User: The target is a stabilization protein from Hyphomicrobiales, possibly one domain of it.

Target sequence: MTIRLTRQAETDIEDIAGYVVPRSPQGAMRVEAAIQEALALIARYPAVGHERRQRVRRFALPRYPYLIFYRMNEVDNAIEVLAIRHAARRPEDPSDAH

Starting minibinder: EDRTPESMRRYMREALPLFERLAREEAAKAAGRGEGGPEVVERFARKVGRRALRFLVERLKVPEASAEALVAFLQLFYRFNN

Where is the site?

Advisor: It spans a helical face from target Glu10 to Leu39, plus a strand around Leu5. The 82-residue binder covers it with helices 1 and 3. All structures and binding effects here are predictions, and none is measured.

User: Each step modifies the working design, the best so far, and only improvements carry forward. What does P5Q/L76N do?

Advisor: Binder Pro5 in helix 1 grazes the target around Pro22, while Leu76 in helix 3 rests against target Glu32 and Gln36. The calculation strongly disfavors the pair. No reliable pose emerges. Losing leucine's nonpolar surface may matter, but neither substitution is isolated.

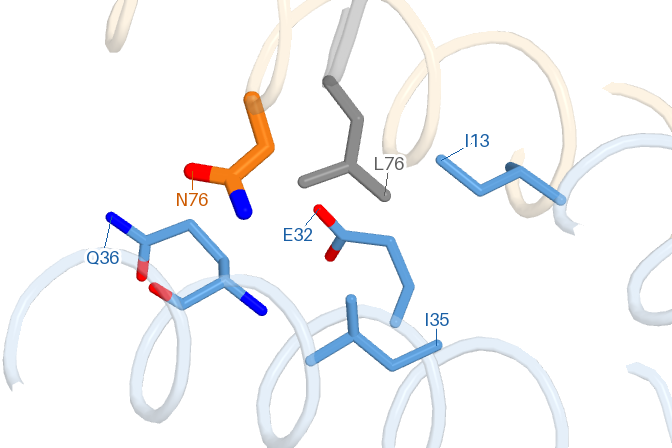
L76N laid onto the earlier pose, with the old side chain gray, the new orange, and target Ile13, Glu32, Ile35 and Gln36 blue. In every panel, a dashed line is a polar contact in that particular model; a bond that most other predictions lack is treated as absent in the text.

User: What about M12Y/F80A?

Advisor: Met12 in helix 1 touches target Glu14 and Ala17; Phe80 in helix 3 meets target Ile3, Leu5, Gln36 and Leu39. This is a better predicted binder and becomes the working design. Tyr12 keeps Glu14, Ala80 keeps Leu5, and binder Leu76 gains target Ile35, though binder Asn81 loses its hydrogen bond to target Glu10. Less bulk may let helix 3 settle differently, but either substitution could be responsible.

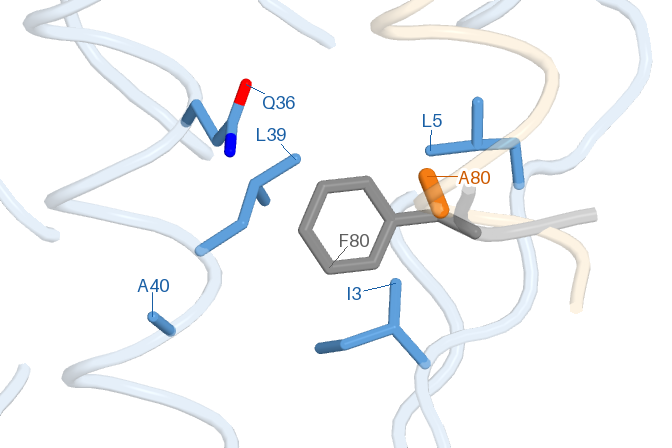
F80A beside target Ile3, Leu5, Gln36 and Leu39.

User: And L76Y/F77L?

Advisor: Leu76 nestles among target Ile13, Glu32, Ile35 and Gln36, and its neighbor Phe77 lies against target Leu5 and Glu10. The result is a far poorer predicted binder. Tyr76 trades Ile35 for target Leu39, and Leu77 hardly reaches the surface. Tyrosine may be too large for leucine's niche.

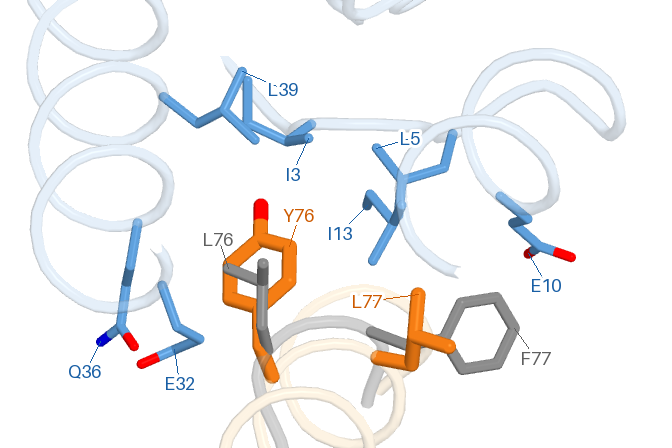
L76Y/F77L with target Leu5, Glu10, Ile13, Glu32 and Leu39.

User: How does M8F/R13E fare?

Advisor: In helix 1, Met8 contacts target Gly18 and Pro22, and Arg13 forms a salt bridge with target Glu14. This step is heavily disfavored by the calculation. Phe8 meets target Val21 and Pro22, while Glu13 makes no lasting contact. An acid near Glu14 plausibly replaces attraction with repulsion, although Phe8 may contribute.

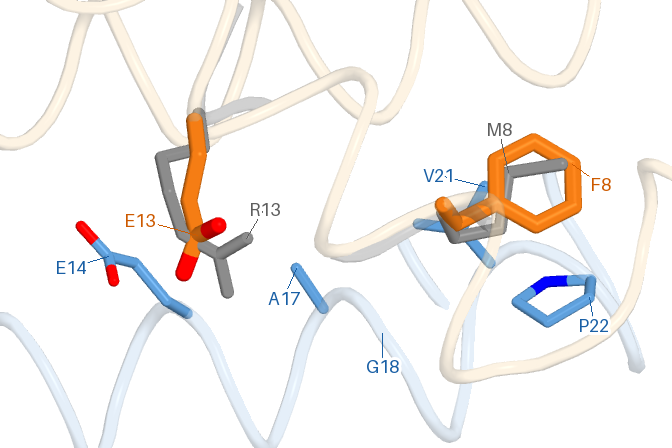
M8F/R13E near target Glu14, Gly18, Val21 and Pro22.

User: What happens with R9N/F77N?

Advisor: Arg9 in helix 1 lies against target Glu14 and Asp15, and Phe77 against target Leu5 and Glu10. The variant is a poorer predicted binder. Both asparagines only skim the target, probably because they are too short, and neither offers these acids a positive charge.

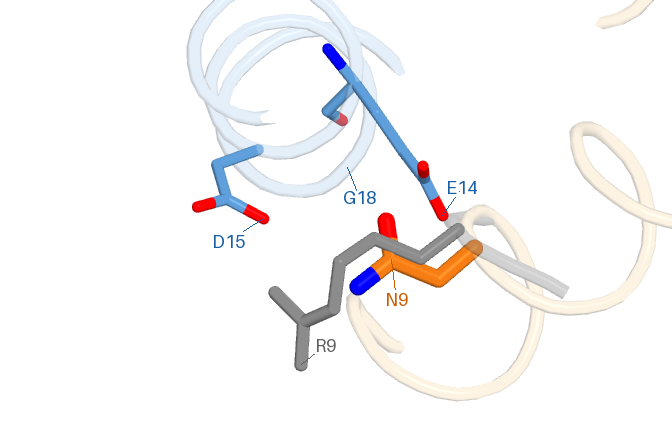
R9N near target Glu14, Asp15 and Gly18.

User: And A65V/F73V?

Advisor: In helix 3, Ala65 touches target Pro25, while Phe73 sits among target Ile13, Ile16, Ala17, Val20, Val21, Ala28 and Glu32. The calculation disfavors this by a wide margin and finds no dependable pose. Valine probably cannot fill the ring's largely hydrophobic pocket, and branching at position 65 may add crowding.

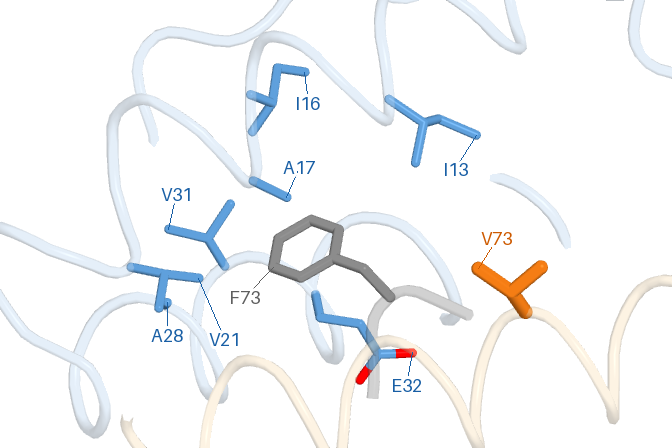
F73V laid onto the earlier pose, among target Ile13, Ile16, Ala17 and Ala28.

User: What does M8E/F77L do?

Advisor: Binder Met8 still meets target Gly18 and Pro22, and Phe77 target Leu5 and Glu10. A poorer predicted binder results. Glu8 only brushes Pro22, Leu77 contacts target Glu10 and Ile13, and binder Arg13 loses its salt bridge. A carboxylate likely suits methionine's nonpolar patch badly.

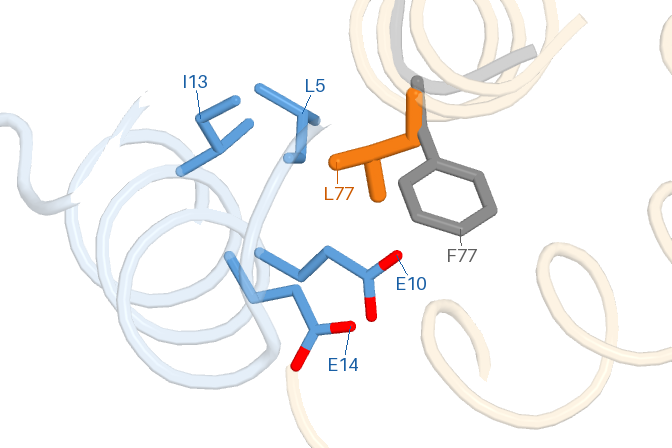
F77L beside target Leu5, Glu10 and Ile13.

User: How about P5L/A65F?

Advisor: Binder Pro5 lightly touches target Gly18, Pro22 and Arg23, and Ala65 rests on target Pro25. The pair is strongly disfavored by the calculation. Without a trustworthy pose, contacts cannot explain it, though phenylalanine might crowd Pro25 or losing proline might alter the start of helix 1.

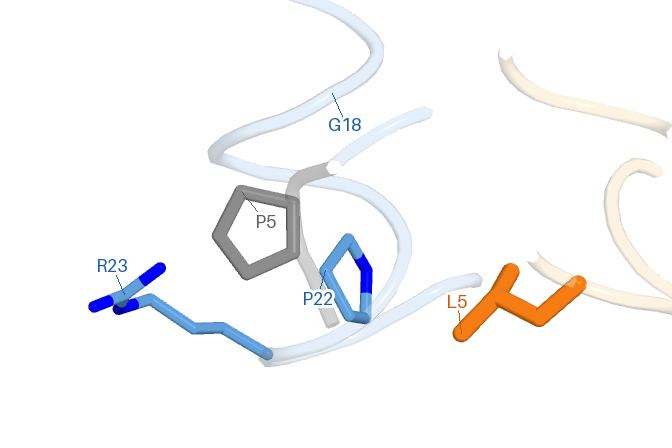
P5L laid onto the earlier pose, near target Gly18, Pro22 and Arg23.

User: And F77R?

Advisor: Binder Phe77 presents its ring to target Leu5 and Glu10. The substitution gives a far better predicted binder and joins the working design. Arg77 forms a salt bridge with Glu10, and binder Asn81 regains its hydrogen bond there. Binder Pro5 and Ala69 also settle against target Pro22 and Met29, respectively. A long, positive side chain apparently suits this acid better than a ring does.

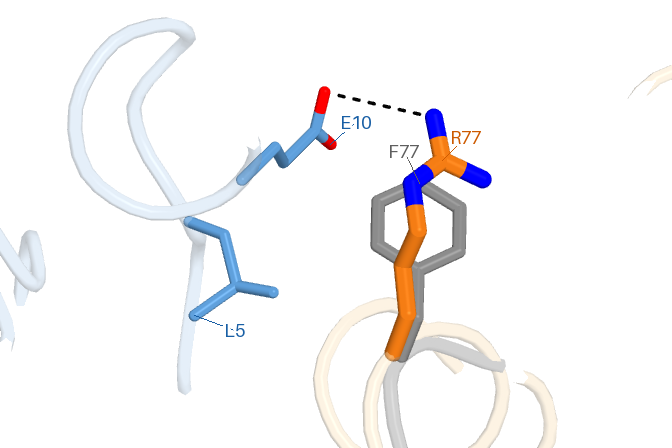
F77R beside target Leu5 and Glu10.

User: What about L76Y alone?

Advisor: Binder Leu76 occupies the space between target Ile13, Glu32, Ile35 and Gln36. The calculation sharply disfavors tyrosine here. The binder can no longer be placed with confidence, which supports the inference that this niche needs something compact and nonpolar.

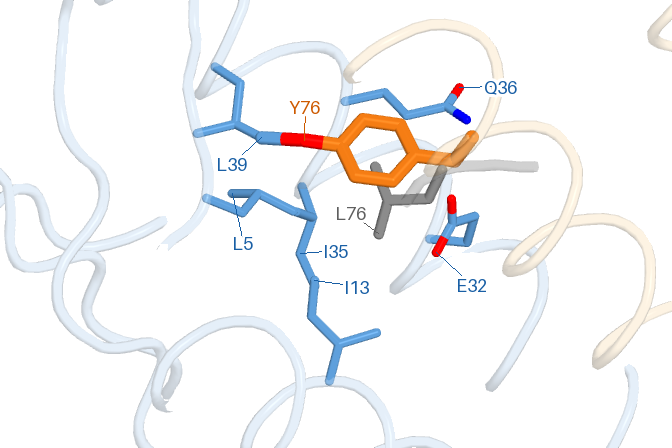
L76Y among target Ile13, Glu32, Ile35 and Gln36.

User: What comes of L70M/N81W?

Advisor: In helix 3, Leu70 touches target Val21, and Asn81 hydrogen-bonds to target Glu10 and the backbone of Leu5. This is a much poorer predicted binder. Met70 retains Val21, while Trp81 leans on Leu5 with neither hydrogen bond. Their loss is the likelier cause, though it is not isolated.

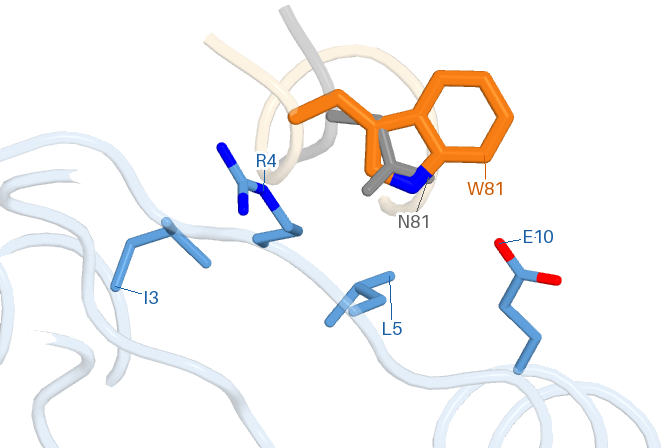
N81W beside target Ile3, Arg4, Leu5 and Glu10.

User: And T4V?

Advisor: Thr4, in the loop before helix 1, just grazes target Pro22. Valine is strongly disfavored by the calculation. It makes no persistent contact, and binder Phe73 loses target Val20. These small shifts hardly explain the drop; perhaps threonine's hydroxyl caps the helix, which valine cannot do.

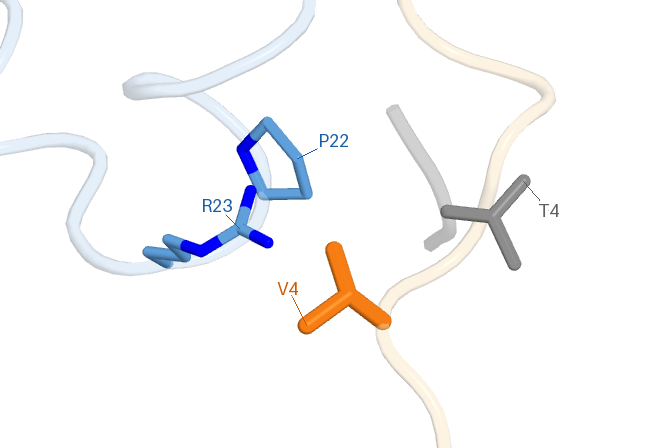
T4V near target Pro22 and Arg23.

User: How does R3Y/R77H fare?

Advisor: Arg3, in the same loop, brushes target Pro22, and Arg77 pairs with target Glu10. The outcome is a far poorer predicted binder. Tyr3 remains peripheral, while His77 touches and hydrogen-bonds to Glu10 without a salt bridge. Mostly neutral histidine may be an inadequate replacement for arginine's charge.

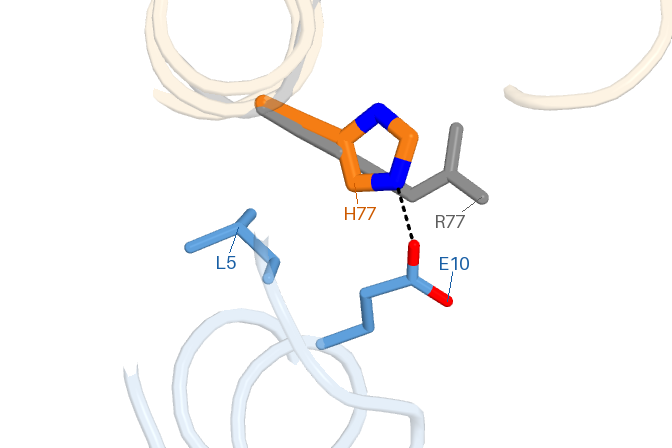
R77H beside target Leu5 and Glu10.

User: What about F73D/R77E?

Advisor: Binder Phe73 fills the pocket around target Ile13, Ile16 and Ala28, and Arg77 bridges to target Glu10. The calculation heavily disfavors the combination, yielding no credible pose. Burying one acid among hydrophobic residues and facing another toward Glu10 are both likely costs.

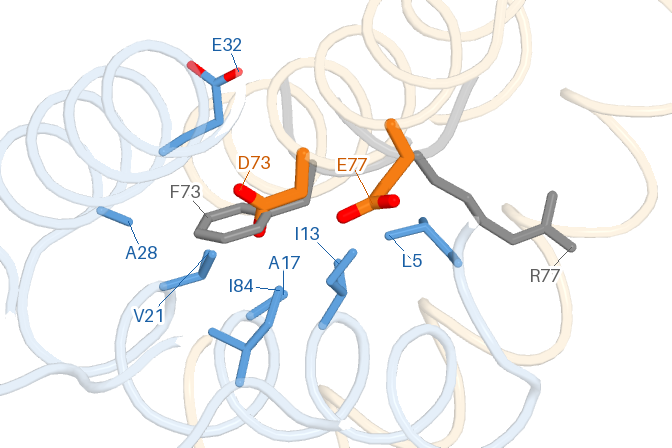
F73D/R77E laid onto the earlier pose, near target Leu5, Ile13, Ala17 and Ala28.

User: And F44I/S66Y?

Advisor: Phe44 in helix 2 has no consistent target contact, and Ser66 in helix 3 scarcely reaches target Val21 and Pro25. The calculation favors this pair, so both enter the working design. Ile44 stays off the interface, while Tyr66 covers target Val21, Pro22 and Pro25. That added packing may outweigh binder Arg9's lost salt bridge to target Glu14, although Ile44 could also act through the fold.

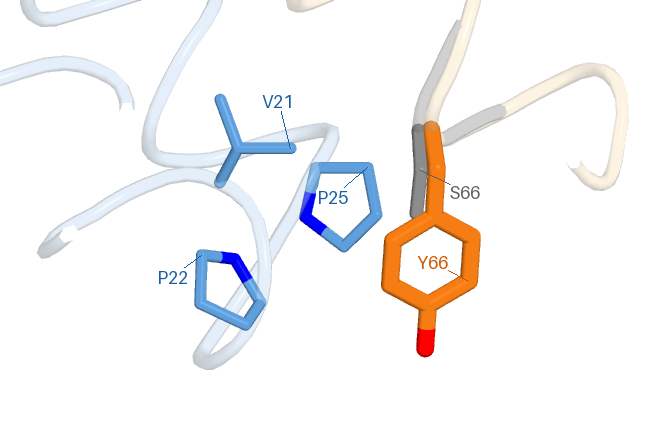
S66Y beside target Val21, Pro22 and Pro25.

User: What does F73V do alone?

Advisor: Binder Phe73 spans its pocket from target Ile13 to Glu32. Valine makes a poorer predicted binder. It reaches only Ile13, while binder Ala65 and Ala69 lose target Pro25 and Met29, respectively. The ring seems both to fill the pocket and to seat helix 3.

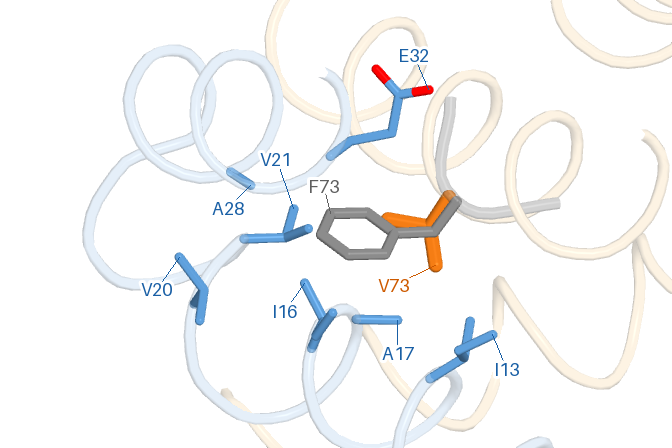
F73V among target Ile13, Ile16, Val20, Ala28 and Glu32.

User: Which design is best overall?

Advisor: The one carrying M12Y/F44I/S66Y/F77R/F80A, a far better predicted binder than the start, with a confidently modelled interface.

Its sequence: EDRTPESMRRYYREALPLFERLAREEAAKAAGRGEGGPEVVERIARKVGRRALRFLVERLKVPEAYAEALVAFLQLRYRANN

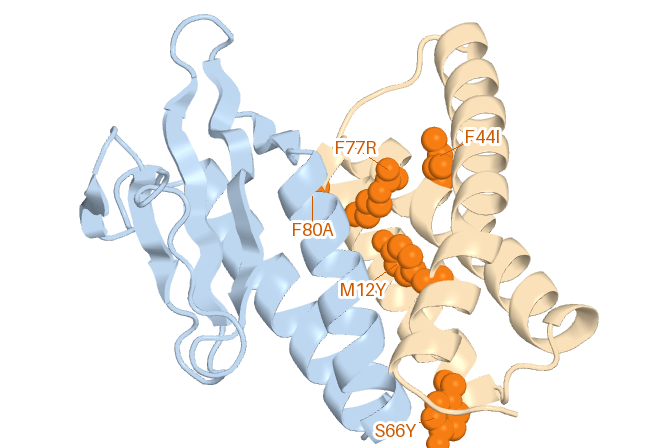
The final complex, with the target pale blue, the binder pale orange, and side chains differing from the start as orange spheres.

User: What does this target want from a binder?

Advisor: The predictions favor a hydrophobic center on helix 3, with a ring at Phe73 and a compact aliphatic side chain at Leu76. They also favor arginines facing the target's acids: Arg77 at Glu10 and, less directly supported, Arg9 and Arg13 at Asp15 and Glu14. Paired substitutions suggest aromatic packing at binder position 66, hydrogen bonding at 81, methionine at 8, and small residues at 65 and 80. The calculations argue against shrinking Phe73, enlarging Leu76, replacing Thr4 with valine, or placing acids opposite the target's acidic or nonpolar patches.